# Side-chain substitutions in a minibinder against a DUF433 protein

A phenylalanine lay at the centre of the modelled site on the target, a bacterial DUF433 domain-containing protein, ringed by hydrophobic side chains from a 93-residue helical minibinder. All structures and changes in binding described here came from computation, not experiment.

Target sequence: MKSNVIISDPQIMGGTPVFKGTRVPMQTLIDYLEAGSTIEEFLEGFPTVDRQQVIDFFEETKERFLANA

Starting binder sequence: SEDEIIEKAIKEIRKILKEEPNIARAIVKAIEVVFDAIIEMLKKGAAKHAWRVVLKAAEAIKNNPKFSDKDVKKFLNLVKNILLQVGRDAANQ

A model of the two together, with the target as the first chain:
């Protein structure tokens, strides 16, 4: 299933998965969360990513999980 | 408020952990509740502590004698791996 939120393009950070339209890696959000930082801190630090993209990311993640569960 | 959403989610998770006899299925249901809560908080603009629901869910599992420390680790690893899978799927498009 293709992601509408996360894009991998070889010309953007060597194909690192990023939020669409940005150079912000998906891994950066995950690193923030694991470090105990908040989603608000992530959005403030990376303003090219908007709140709707983070919402879409969690919705897409949930959908994929339930389809495989 | 954010606290109300988290409290409701954890109450629902505690009920699932008590009532669902299959440990693996209970963990799957708990993950769905966690993601629903995160999404609700984000949509309401109340996401300062949205990830805290994950930590509180892990506490609920740890505090239930039906579940072991292995189950808590499995819950946390599944949450992380679910998020990472989106990146893997994007890379394989």
């Amino acid at each position: 299933m293709k992601s509408n939120v996360i894009i991998s393009d070889p010309q953007i950070m060597g194909g690192t998965p990023v939020f669409k339209g940005t150079r912000v890696p998906m891994q950066t959000l995950i690193d923030y969360l694991e470090a105990g930082s908040t989603i608000e801190e992530f959005l403030e630090g990376f303003p090219t990513v908007d709140r709707q993209q983070v919402i879409d990311f969690f919705e897409e993640t949930k959908e994929r999980f339930l389809a495989n569960a | 408020s954010e606290d109300e959403i988290i409290e409701k989610a954890i109450k629902e998770i505690r009920k699932i952990l008590k009532e669902e006899p299959n440990i693996a299925r209970a963990i799957v249901k708990a993950i769905e509740v966690v993601f629903d809560a995160i999404i609700e908080m984000l949509k309401k603009g109340a996401a300062k502590h949205a990830w805290r629901v994950v930590l509180k869910a892990a506490e609920a599992i740890k505090n239930n004698p039906k579940f072991s420390d292995k189950d808590v680790k499995k819950f946390l690893n599944l949450v992380k791996n679910i998020l990472l899978q989106v990146g893997r799927d994007a890379a394989n498009q």

That phenylalanine, target F58, shared a helical surface with T61 and F65, bordered by the charged E59, K62 and R64. Binder helices 2 and 4 supplied most of the contacts. Each variant was built on, and compared with, the best design so far, called the template. All substitutions were in the binder.

## Helices 3 and 4 on the hydrophobic face

A50L enlarged a helix 3 alanine that only grazed target I39. Predicted affinity was higher, and the variant became the template. The leucine packed against target L33 and I39, while binder K48 gained a backbone hydrogen bond to target I39. Filling this hydrophobic patch probably seated the adjoining loop, outweighing contacts lost by binder L42 and W51.

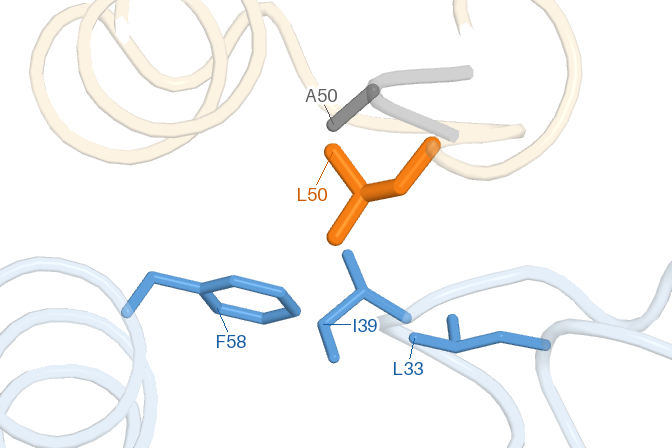
A50L beside target L33, I39 and F58, with the old side chain gray, the new one orange and target residues blue. Each close-up shows one of several predicted models, with close polar atoms joined by dashes; a bond that most other predictions lack is treated as absent in the text.

L83Y/A90Q altered helix 4, where L83 touched target I30, F57, F58 and T61, and A90 touched target I6. The pair was predicted to be deleterious. Y83 lost target F58 and T61, and the salt bridge from binder K80 to target E34 disappeared, although Q90 hydrogen-bonded to the target S3 backbone. Tyrosine may have fitted the nonpolar pocket poorly, but neither substitution was tested alone.

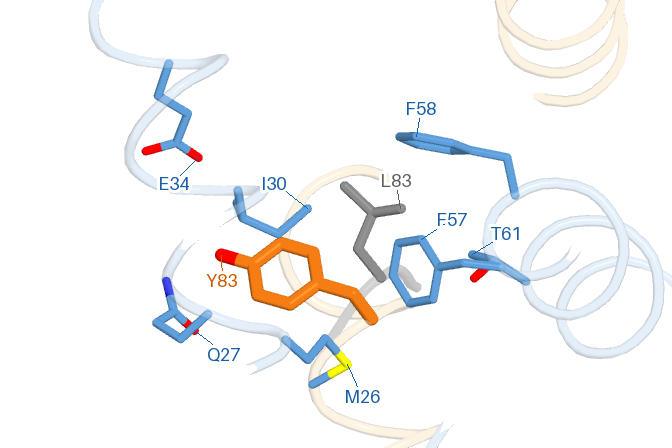
L83Y among target I30, E34, F57, F58 and T61.

L78M/I82A changed a helix 4 leucine with no stable target contact and an isoleucine resting on target T61 and F65. Predicted affinity was much higher, and both substitutions joined A50L in the template. M78 and A82 each met target F65, as did binder F35, while binder V28 reached target A69. The smaller residue at 82 may have let the helices close around F65, though this variant did not separate the two effects.

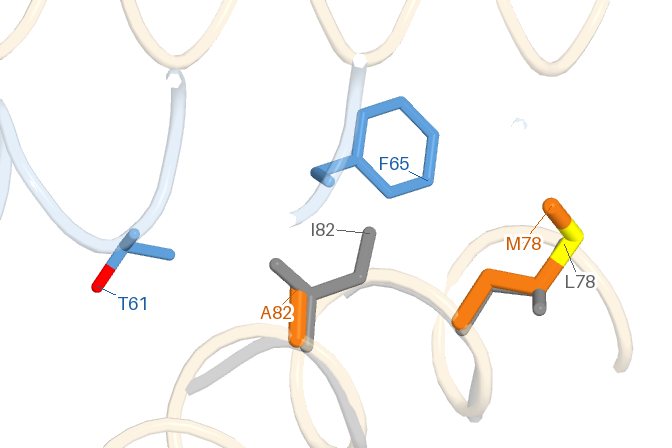
L78M/I82A with target T61 and F65.

## The central contacts and their charged border

K43H replaced a helix 2 lysine that lay against target I55 and formed a salt bridge with target E59. The change was predicted to be neutral and was not retained. Histidine kept the I55 contact without the salt bridge, suggesting that this ion pair contributed little.

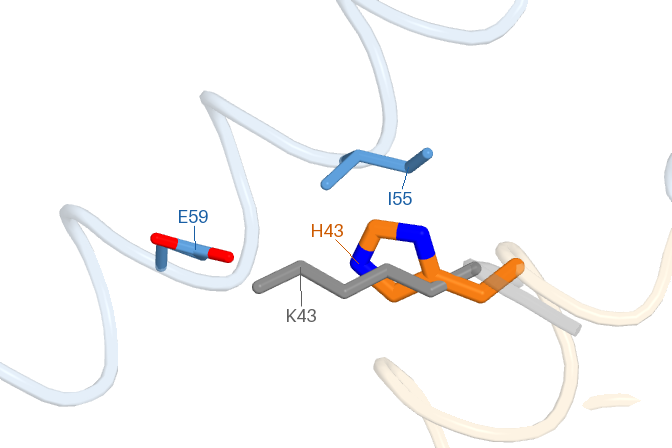
K43H beside target I55 and E59.

I38F/I39K exchanged two helix 2 isoleucines that touched target F58, the second also meeting target E59 and K62. Predicted affinity was lower. F38 stayed on target F58, but K39 left it and paired with target E59, which lost its bridge to binder K43. Trading hydrophobic packing for a charge beside the core was a plausible cause.

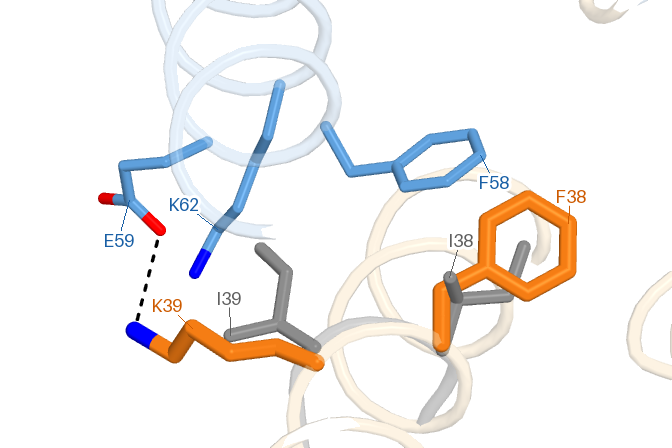
I38F/I39K with target F58, E59 and K62.

I38F/V86Q repeated the substitution beside target F58 and replaced a helix 4 valine contacting target I6, F57 and T61. This combination was predicted to be tolerated, and the template stood. Q86 lost target I6 but hydrogen-bonded to target T61, R64 and the F57 backbone, perhaps just repaying the cost of burying an amide. The result also pointed to I39K as the likelier liability in the preceding variant.

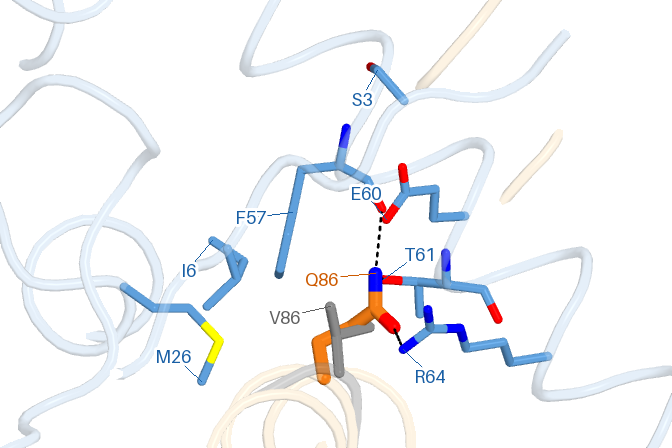
V86Q among target I6, F57, E60, T61 and R64.

L42F/L83I changed two core leucines: L42 on helix 2 packed against target V54, I55 and F58 and made a backbone hydrogen bond to target R51, while L83 sat among target I30, F57, F58 and T61. The variant was predicted to be severely damaging. F42 reached target I39 but lost the hydrogen bond, and I83 lost target F58 and T61, as tyrosine had. Both replacements were hydrophobic, so shape was probably at fault, at either position or both.

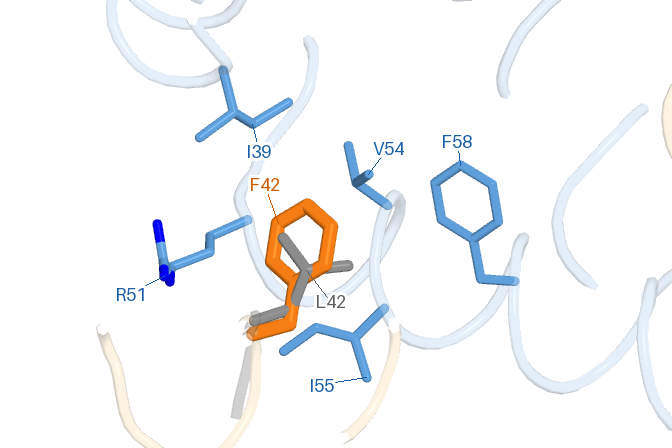
L42F among target I39, R51, V54, I55 and F58.

K43E/L83M reversed the charge facing target E59 and again replaced the leucine between target I30 and F58. Predicted affinity was essentially unchanged, and neither substitution was kept. E43 still touched target I55 despite the nearby like charge. M83 lost target T61 but held I30, F57 and F58, suggesting that a flexible side chain able to reach F58 could stand in for leucine.

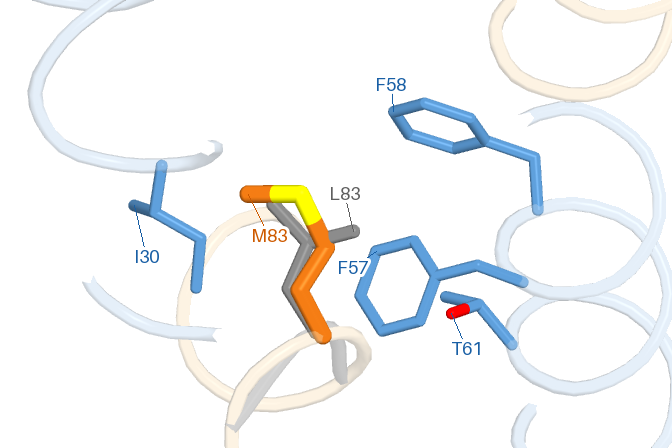
L83M with target I30, F57, F58 and T61.

F35L/L84E shrank a helix 2 residue lying on target T61, K62 and F65, and placed a charge where helix 4 merely brushed target M26, Q27 and I30. The pair was predicted to be neutral and was set aside. L35 kept target T61 and K62, while E84 remained marginal. Position 35 apparently did not require an aromatic ring.

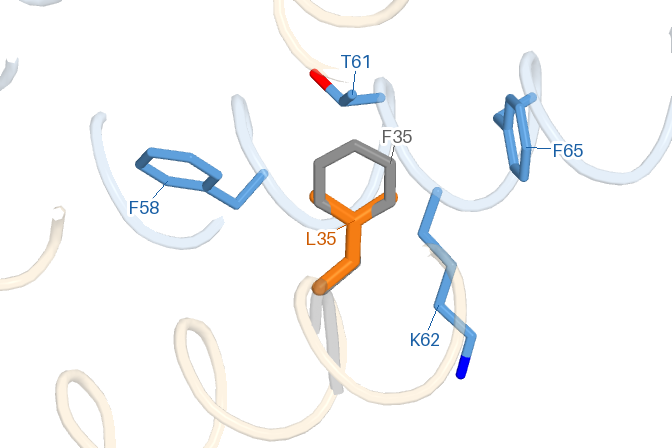
F35L beside target F58, T61, K62 and F65.

M78H removed the methionine that leaned on target F65. It was predicted to be tolerated, though the template kept methionine. Histidine made no persistent target contact, so the earlier gain from L78M/I82A probably owed more to the alanine than to methionine packing.

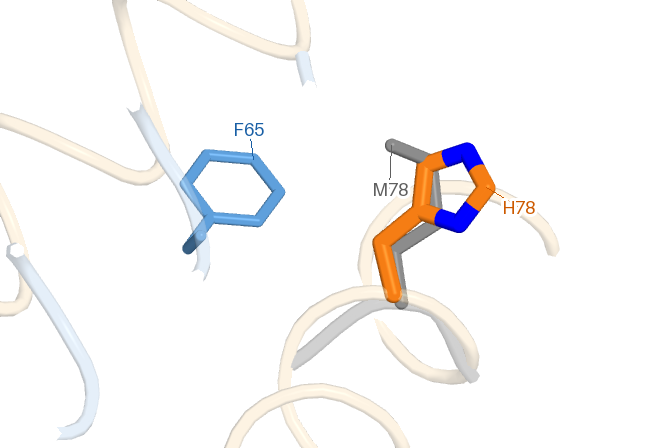
M78H near target F65.

## The rim and the target's loops

K43R/K80R replaced the lysines bridging to target E59 and E34, respectively. Predicted affinity stayed about level, leaving the template as it was. Both arginines preserved the salt bridges, consistent with the two cations being interchangeable at these edges.

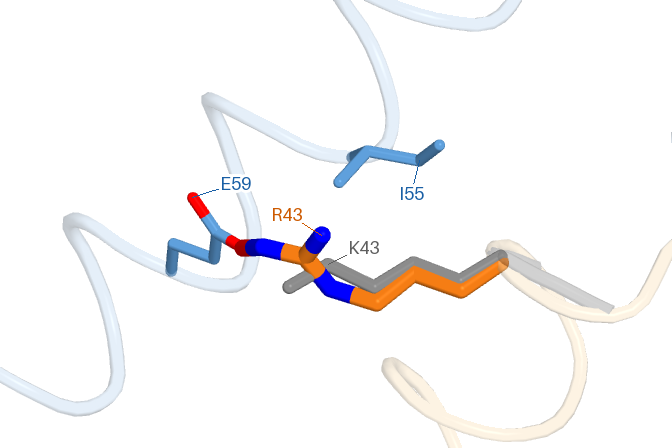
K43R with target I55 and E59.

E12K/A91L combined a charge reversal on helix 1, outside the interface, with enlargement of a helix 4 alanine that scarcely reached target S8. The variant was predicted to be neutral and was not adopted. K12 remained out of contact, and L91 met target P17, possibly too peripherally to matter.

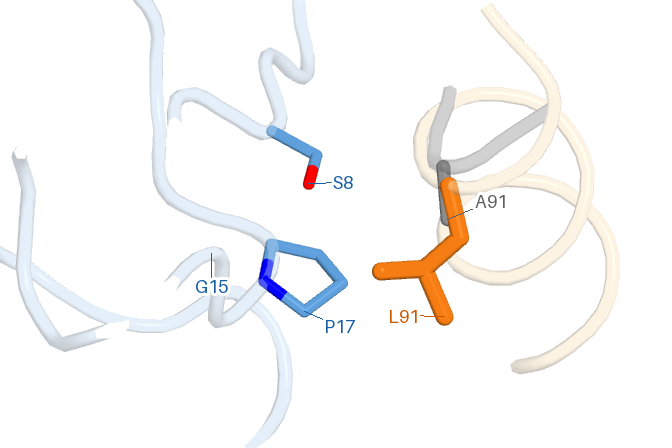
A91L near target S8, G15 and P17.

V28A/A90I shortened a helix 2 valine on target F65 and A69 and enlarged the alanine on target I6 and I7. Together they were predicted to be damaging. A28 hardly reached target F65, while I90 gained target K2, S3 and S8 but lost I6. Reduced packing at 28, crowding at 90, or both could have been responsible.

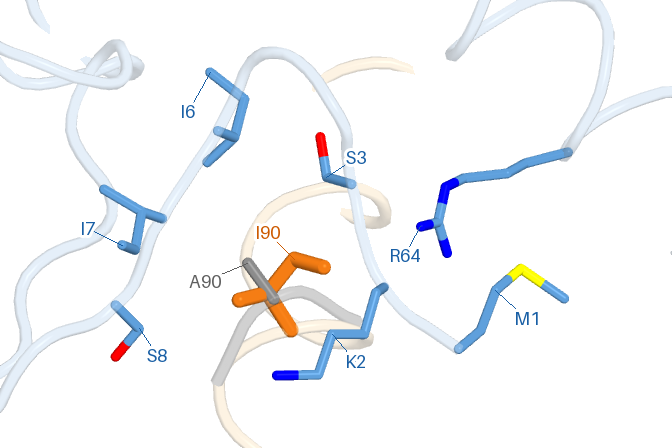
A90I among target K2, S3, I6, I7 and S8.

G45W added a large ring at a loop glycine in slight contact with target R51. Predicted affinity was similar, and glycine was retained. The tryptophan lay against R51, but covering a flexible, charged side chain probably offered little net benefit.

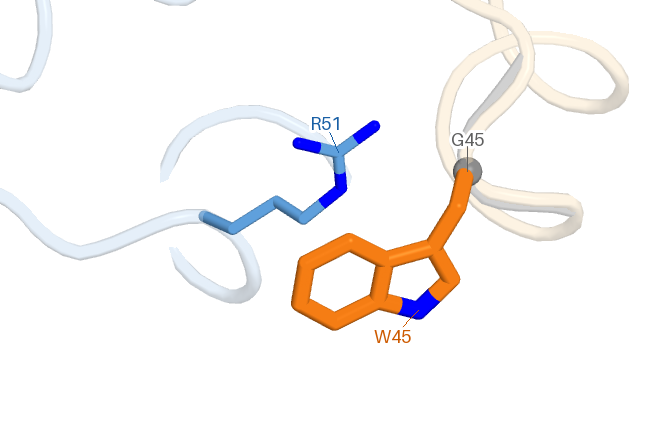
G45W beside target R51.

A91S added a hydroxyl to the alanine skirting target S8. It was predicted to be neutral and was not carried forward. The serine formed a hydrogen bond with target S8, which may simply have replaced bonds to water.

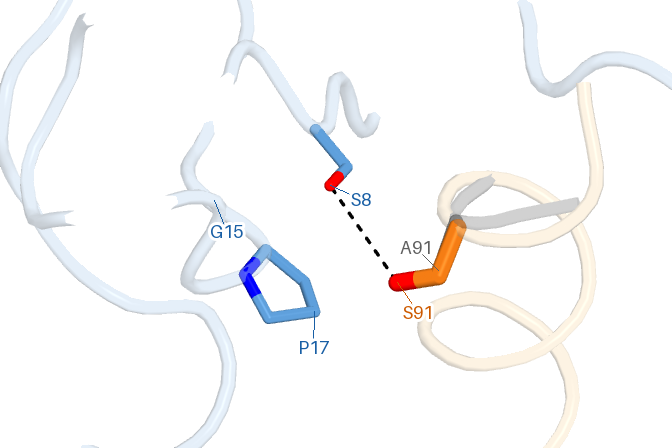
A91S near target S8, G15 and P17.

L50F/G87M enlarged the leucine on target L33 and I39 and a helix 4 glycine lightly touching target I6, P17 and M26. Predicted affinity was lower. F50 added target F58, and M87 packed against target P17, M26 and Q27, but binder W51 lost target E34 and binder A90 lost target I7. Extra bulk at either site may have displaced neighbouring contacts.

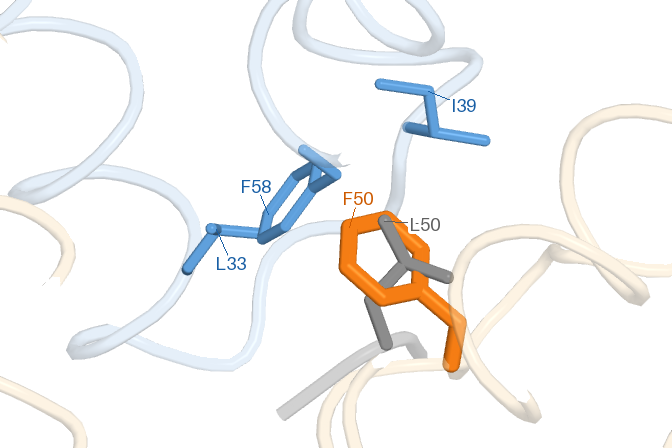
L50F with target L33, I39 and F58.

## The interface as a whole

The best design carried A50L/L78M/I82A, and its predicted affinity was much higher than that of the starting binder.

Final binder sequence: SEDEIIEKAIKEIRKILKEEPNIARAIVKAIEVVFDAIIEMLKKGAAKHLWRVVLKAAEAIKNNPKFSDKDVKKFLNMVKNALLQVGRDAANQ

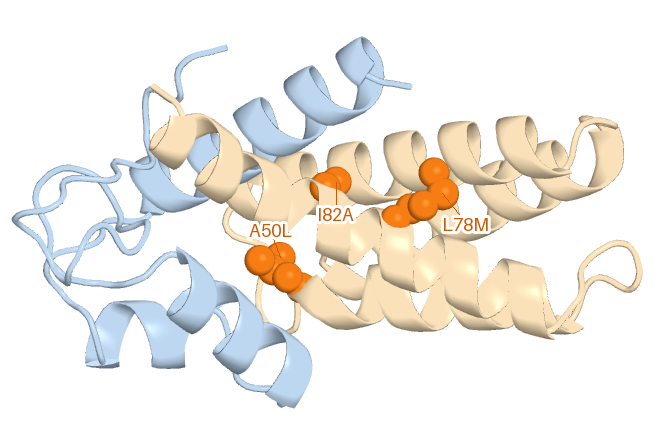
The final complex, with the target pale blue, the binder pale orange and the side chains of A50L/L78M/I82A as orange spheres.

The predictions favored a closely fitted hydrophobic surface around target F58 and F65. Aliphatic binder residues I38, I39, L42 and L83 enclosed F58, with phenylalanine tolerated at 38 and methionine at 83. Target F65 was best accommodated by a small residue at binder position 82, flanked by V28, I31 and F35. Leucine at binder position 50 suited the patch formed by target L33 and I39.

The predictions disfavored variants with lysine at binder position 39, phenylalanine at 42 or 50, tyrosine or isoleucine at 83, alanine at 28, or added bulk at 87 or 90, although each was examined only in a pair. Binder positions 43, 45, 78, 84 and 91 were permissive, and added polar or rim contacts brought no predicted gain. Overall, the models favored nonpolar side chains sized to the space around the target's F58 and F65.